# Fitting a minibinder to an apolar, arginine-edged patch on uL22c

This site posed a problem of mixed chemistry. Exposed leucine, valine and aromatic side chains lay among arginines and loop backbone, so a binder had to cover the apolar surface without stranding the polar groups around it. The target was large ribosomal subunit protein uL22c from *Cyanidioschyzon merolae*.

Target sequence: MKYQAKYIRMSPTKVRRVVRLLDGMTYEKASQVVRFLPYRAATCVAKLLKSVNAQATQRVHFYVDQAPTLKRIRARAQSRAYPIKKRCCHITLEI

The starting design was a 93-residue minibinder that faced the site with its first and third helices.

Starting sequence: GLLREIRELIYLALPYAAPELSELDDEDRRMIEEFVRRFSGLSPAQLRRAAGIMGEMAIDVVEEVRRNPETGREIFRRKLREYYERAEREAAQ

The predicted pose of the binder on its target:
Amino acid sequence: MKYQAKYIRMSPTKVRRVVRLLDGMTYEKASQVVRFLPYRAATCVAKLLKSVNAQATQRVHFYVDQAPTLKRIRARAQSRAYPIKKRCCHITLEI
Amino acid sequence: GLLREIRELIYLALPYAAPELSELDDEDRRMIEEFVRRFSGLSPAQLRRAAGIMGEMAIDVVEEVRRNPETGREIFRRKLREYYERAEREAAQ
């Protein structure tokens, strides 16, 4: 069964660091460990874990895909506009 | 409480992060228990900060072991010591 958090405004690299630790753990263990990780990416993963109703012994697997990059143009008073890139990702939880 | 959860993080999460550590030896256990014992006097806020630092260690171990898997036990022991010293300095503030 798959659950997804799409268009998360966070780089895939940051999220992958968190999910590599959790991948293959039981649902109970992953939910326990993620609480101790002091990263914003860990908060996103924790919310995804909390949103599913899984049995404690089921194993979890994560996939992180790059989503379209958000581009913003910021005008500065003394210079021409230049783009600001915001990396985004999709997080898939497979149980 | 939190002290028990820190102990669980170290004993149960880290071997998953470094598969060559599926069996901890007596030296590994001695190191872990010494560090857990030294946290026993910390407040809940200090313990939460210490737990966060130990969580950072777990991720760092995963990344380094993946690059050098044959030295995973050495990496684990080095990182545990380094991050413990950081936690002792920073969490007790």

All structures and binding outcomes described here were computed, and none was measured. At each step, a script made one or more changes to the best design so far.

## The contact faces of helices 1 and 3

For step 1, I59L, the predicted effect on binding was unfavorable. In helix 3, the binder's Ile59 had rested against target Arg17, Leu37 and Tyr39, whereas the leucine variant could not be placed reliably. The two side chains are equal in size and similarly apolar, which suggested that the position of the branch mattered.

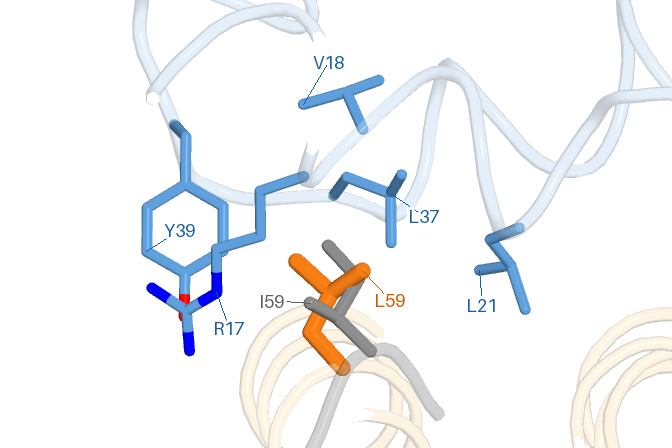
I59L is shown with the old side chain in gray, the new one in orange, and target Arg17, Leu21, Leu37 and Tyr39 in blue. These views use one predicted model apiece and draw its polar contacts as dashes; the text follows the consensus of the predictions, so the two can differ.

Step 2 modeled E8W, which appeared to impair binding. The binder's Glu8, in helix 1, had only grazed target Lys29 and Gln32. No dependable complex emerged with tryptophan, whose large ring may have been a poor match for these polar neighbors.

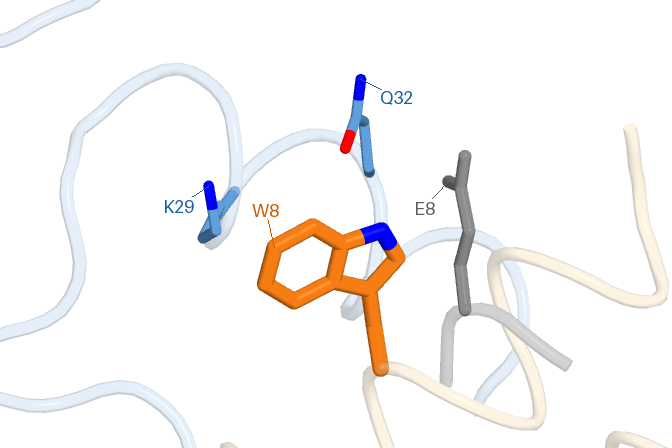
E8W is shown beside target Lys29 and Gln32.

Once A13R, Y16W, A51I and E56N were made in step 3, the predicted interaction was undermined. The original binder residues had met target Val33, Met25, Phe36 and the Pro38–Tyr39 loop, respectively. Enlarging two alanines could have crowded the interface, but the variant's placement was uncertain and no single change could be blamed.

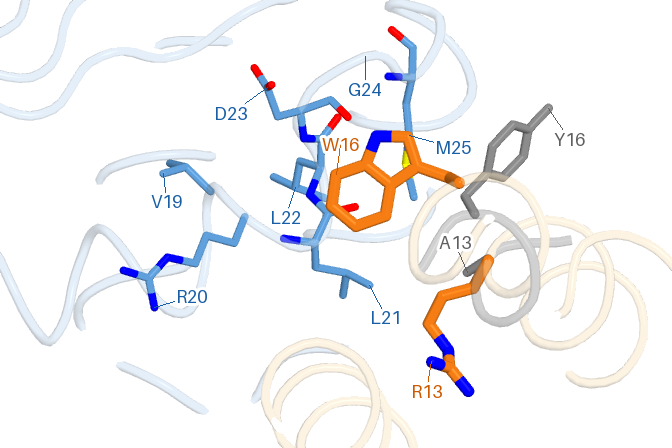
Y16W and A13R are shown near the target stretch from Val19 to Met25.

As for step 4, with E5I, E8F, E56Q and E63R, the binder was predicted to hold the target more loosely. Four acidic side chains were removed, including Glu5 and Glu63, which had formed salt bridges to target Arg35 and Arg17. Losing negative charge opposite a basic surface was a plausible cause, though there was no trustworthy structure to confirm it.

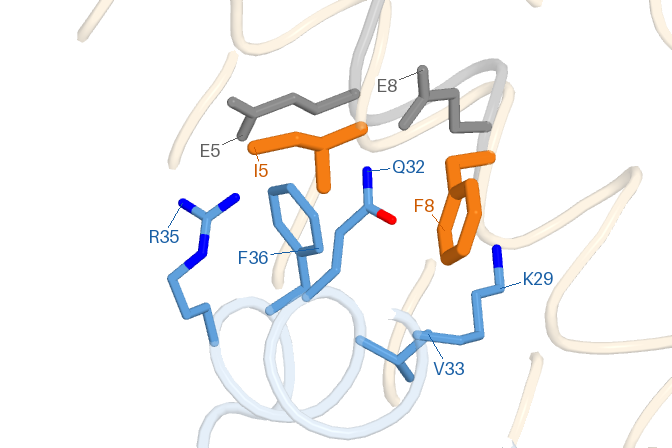
E8F and E5I are shown with target Lys29, Gln32, Arg35 and Phe36.

When A58G was introduced in step 5, computed binding weakened. The methyl group of binder Ala58 had sat against target Leu21, and without it the model found no clear binding arrangement. Glycine may have cost both that apolar contact and some stability in helix 3.

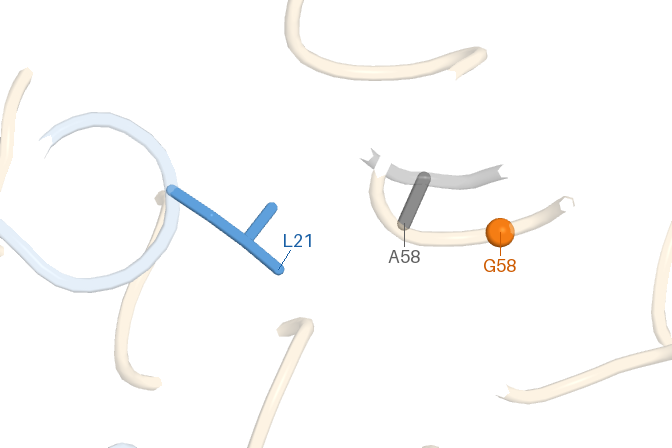
A58G is shown opposite target Leu21.

Swapping in I59E at step 6 left a weaker predicted binder. The new contacts could not be established, but a carboxylate in place of binder Ile59 would probably have had to shed water beside target Leu37 and Tyr39. The nearby charge of target Arg17 apparently did not compensate.

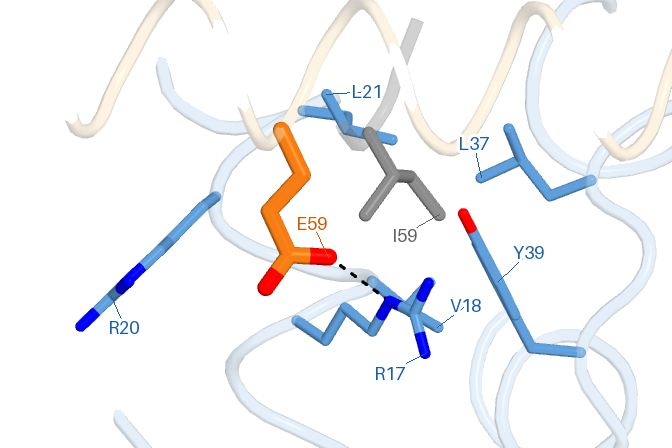
I59E is shown among target Arg17, Arg20, Leu21, Leu37 and Tyr39.

## Helix 1 at the target's Asp23 loop

For step 7, Y16K, the predicted effect on binding was strongly favorable. Binder Tyr16 had leaned on target Met25, while the lysine lay against Leu21 and hydrogen-bonded to the backbone of Asp23. Lysine likely suited this edge because its methylene chain can cover apolar surface while its amine reaches a backbone carbonyl.

Elsewhere, binder Leu12 picked up the contact with target Met25, and binder Glu5 traded its salt bridge to target Arg35 for packing against Gln32. Y16K was carried forward in the new best design so far.

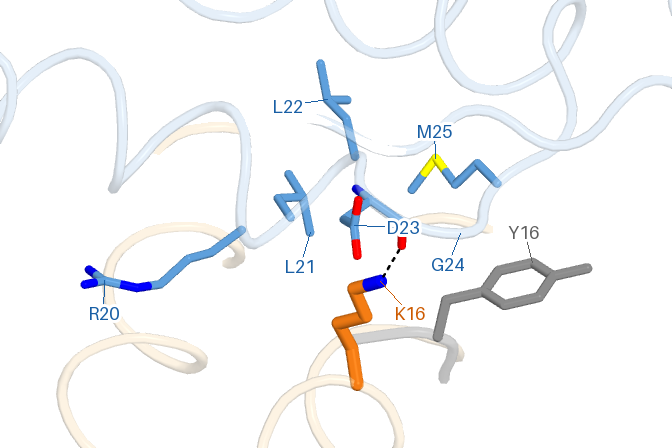
Y16K is shown with target Leu21, Asp23 and Met25.

## Helix 3, from target Arg17 to Tyr39

Step 8 modeled I59L again, now alongside Lys16, and it appeared to impair binding severely. Leucine reached the same target residues as isoleucine did in this design: Arg17, Leu21, Leu37 and Tyr39. Binder Glu63 stopped packing against target Arg17, and binder Glu5 left target Gln32 and regained its bridge to Arg35. The unchanged partners at position 59 did not explain the loss, though a poorer fit of shape was possible.

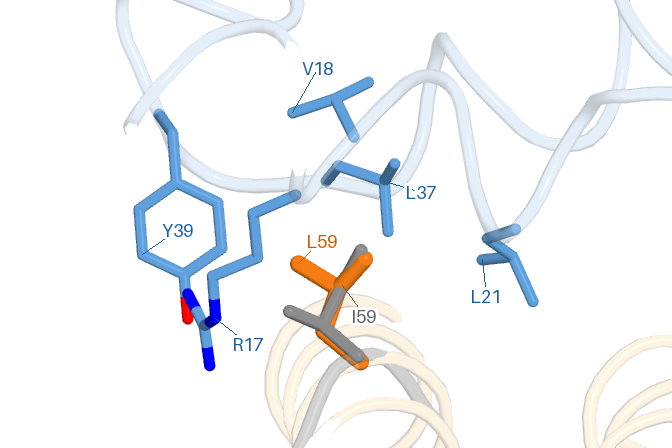
I59L is shown among target Arg17, Val18, Leu21, Leu37 and Tyr39.

Once E56L was made in step 9, the predicted interaction was badly undermined. Binder Leu56 lay against target Pro38 and Tyr39 just as the glutamate had, so the contacts offered no explanation. The acid may have contributed a longer-range attraction to the basic target.

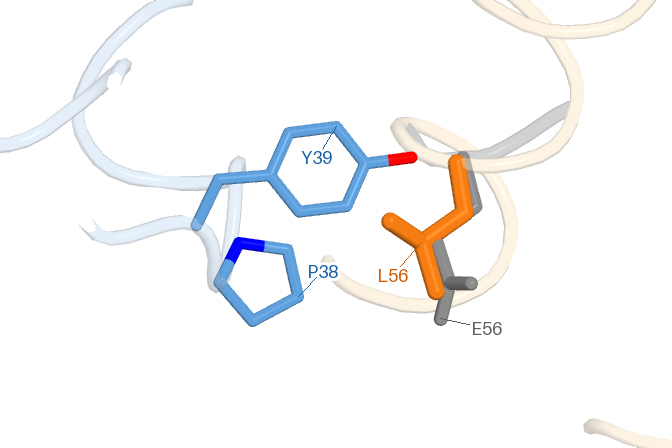
E56L is shown beside target Pro38 and Tyr39.

With V62I in step 10, the binder was expected to hold the target far more loosely. Binder Val62 had only brushed target Arg20 and Leu21. Isoleucine made fuller contact with Leu21, while binder Glu5 lost its packing against target Gln32. The extra carbon may have shifted how the helices sat, so closer contact at one spot was no guarantee of a better interface.

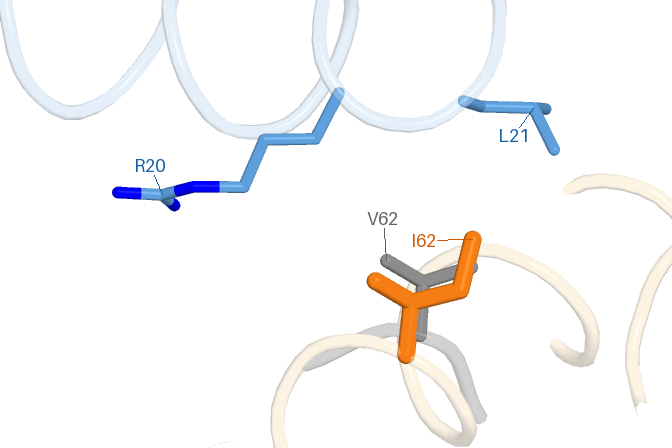
V62I is shown with target Arg20 and Leu21.

## The interface edges on both helices

When E5Q, P44D, E63D and R66F were introduced in step 11, modeled binding weakened. Binder Gln5 kept target Phe36 but lost Gln32, and position 44 had no lasting target contact before or after. Binder Asp63 retained the salt bridge to target Arg17 and added one to Arg20. Binder Phe66 lay against that same Arg20 without the former like-charge pairing, and binder Leu12 gained target Lys29. Much of this looked helpful, so the contacts did not readily account for the result.

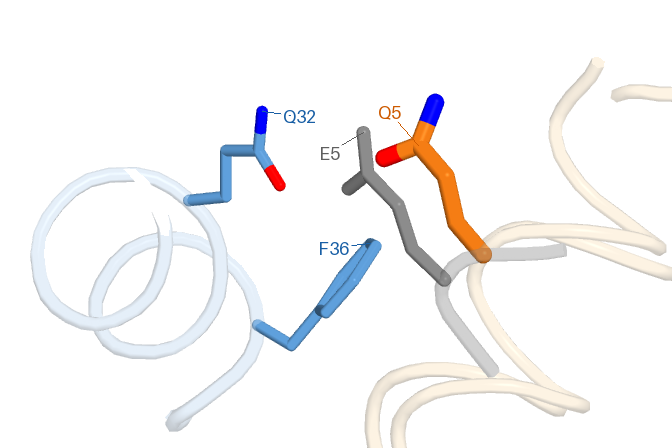
E5Q is shown near target Gln32 and Phe36.

Swapping in E5A, L9I, K16R and G52P at step 12 gave a much weaker predicted binder. Its position on the target was unresolved. The changes altered the helix 1 side chains that had met target Gln32, Phe36, Leu21 and Asp23, and put a proline into helix 3 near target Phe36 and Pro38. Proline lacks the backbone NH that a helix uses, making it a reasonable but unproven suspect.

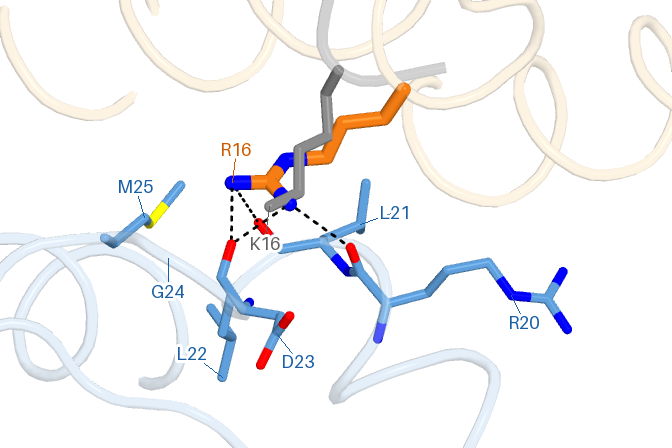
K16R is shown along the target segment from Arg20 to Met25.

For step 13, combining E5K, K16R, E56D and R66Y, the computed binding verdict was strongly unfavorable. These binder positions had contacted target Gln32 and Phe36, Leu21 and Asp23, Pro38 and Tyr39, and Arg20, respectively, and no convincing complex remained. Arginine might not have reproduced the backbone hydrogen bond of binder Lys16, and the new Lys5 might have repelled target Arg35, but neither effect was isolated.

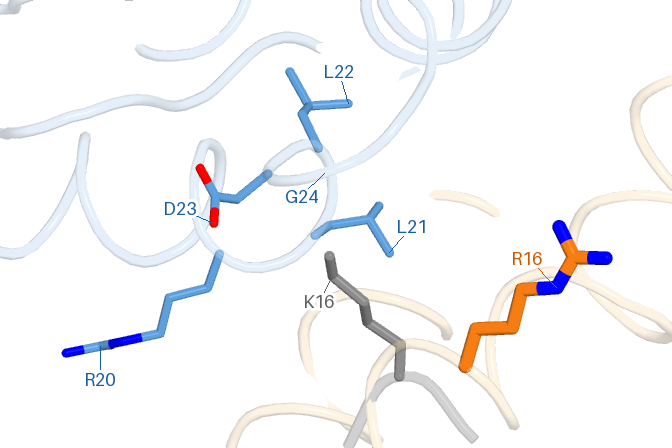
K16R is shown with target Arg20, Leu21 and Asp23.

Step 14 modeled L2A, L12I, K16Y and E56R, which together appeared to impair binding greatly. Binder Leu2 and Leu12 had covered target Phe36 and Met25. The set also undid the lysine gained in step 7 and reversed the charge facing target Pro38 and Tyr39. Any of these could have contributed, and the variant's contacts were too uncertain to interpret.

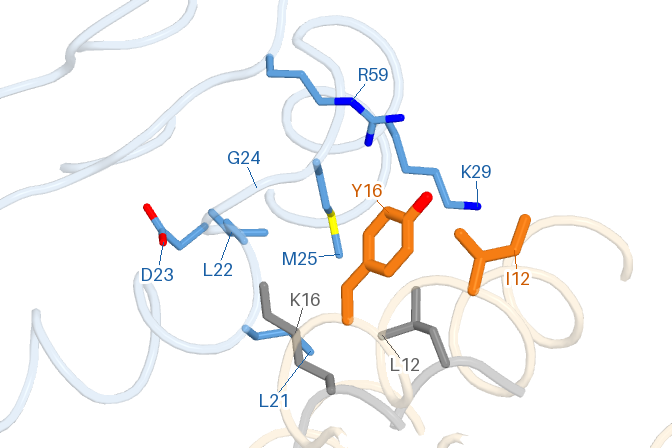
K16Y and L12I are shown near target Leu21, Asp23, Met25 and Lys29.

## Helix 3 across target Phe36, Pro38 and Arg17

Once I59F was made in step 15, the modeled interaction was sharply weakened. Binder Ile59 had fitted among target Arg17, Leu21, Leu37 and Tyr39, but the phenylalanine variant had no well-defined docking. A rigid ring was probably too large, or the wrong shape, for a space where even leucine had fared poorly.

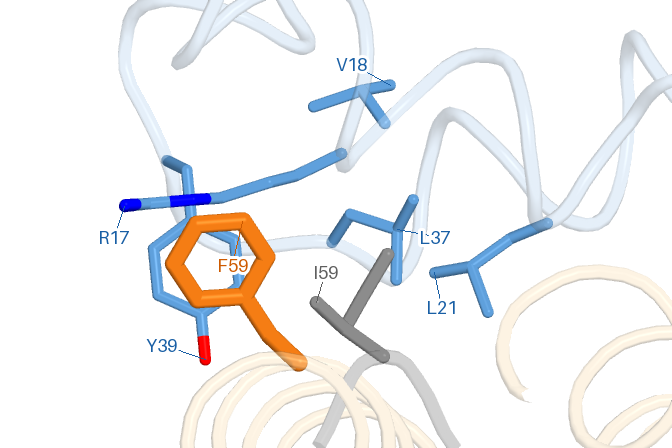
I59F is shown among target Arg17, Leu21, Leu37 and Tyr39.

As for A51D in step 16, the binder was predicted to attach much more loosely. Binder Ala51 had rested on target Phe36. The aspartate variant could not be seated with any certainty, perhaps because it brought a strongly hydrated charge up against an aromatic ring.

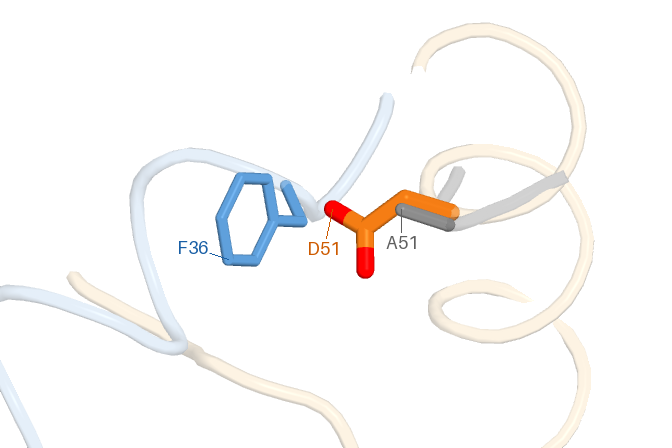
A51D is shown opposite target Phe36.

When R4S, A51G, G52R and E63D were introduced in step 17, predicted binding improved. Binder position 4 made no persistent target contact in either form. Binder Gly51 only skimmed target Phe36, but binder Ile6 now reached that ring. The new Arg52 lay against target Pro38, which glycine had scarcely met, while binder Glu56 lost target Tyr39. Binder Asp63 kept both the packing and the salt bridge with target Arg17.

Better coverage of target Pro38 and Phe36 may have helped, but no change could take the credit alone, and E63D had also been part of the unsuccessful step 11. All four changes were carried forward with Y16K.

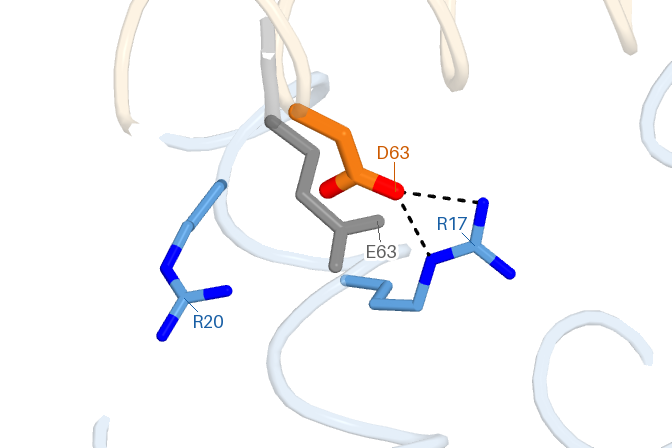
E63D is shown with target Arg17 and Arg20.

Swapping in I59L at step 18 left this updated design a weaker predicted binder. Leucine again matched isoleucine's contacts with target Arg17, Leu21, Leu37 and Tyr39, but binder Arg52 came away from target Pro38. The different branching may have disturbed packing two turns along the helix.

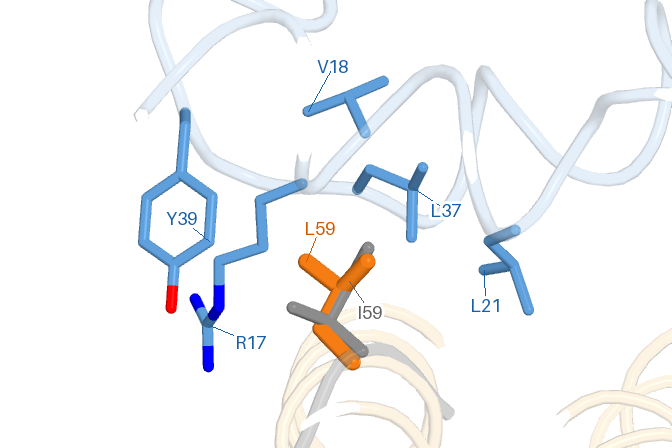
I59L is shown with target Arg17, Val18, Leu21, Leu37 and Tyr39.

## The whole interface

The best design overall came from step 17 and carried R4S, Y16K, A51G, G52R and E63D. It was predicted to bind far better than the start, and its interface was modeled with confidence.

Final sequence: GLLSEIRELIYLALPKAAPELSELDDEDRRMIEEFVRRFSGLSPAQLRRAGRIMGEMAIDVVDEVRRNPETGREIFRRKLREYYERAEREAAQ

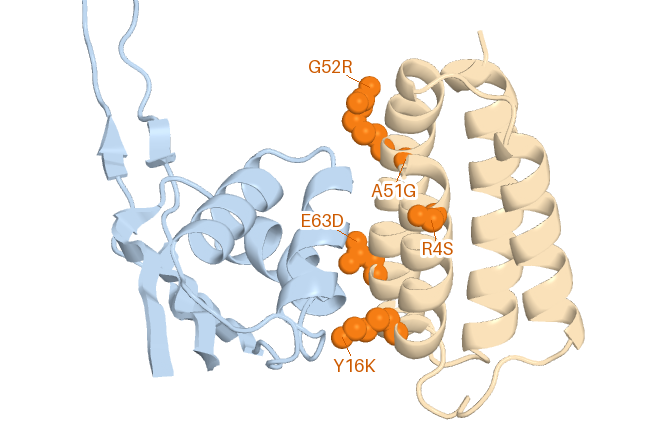
The final complex is shown with the target in pale blue, the binder in pale orange, and side chains that differ from the start as orange spheres.

On helix 1, the predictions most clearly favored lysine at position 16, which in the final model lay on target Leu21 and hydrogen-bonded to the backbone of Arg20 and Asp23. The binder's apolar Leu2, Ile6 and Leu9 covered target Phe36, and its Leu12 met target Met25 and Lys29. On helix 3, they favored isoleucine at 59 over leucine, phenylalanine or glutamate, alanine at 58 over glycine, valine at 62 over isoleucine, and glutamate at 56 over leucine.

Around that core, the favored design paired acids with the target's bases: binder Glu5 with Arg35, Glu8 with Lys29, and Asp63 with Arg17. Binder Gly51 and Arg52, facing target Phe36 and Pro38, were supported only as part of a group. The predictions argued against placing an acid at binder position 51 or 59, stripping negative charge from the rim, or adding bulk merely to gain contact.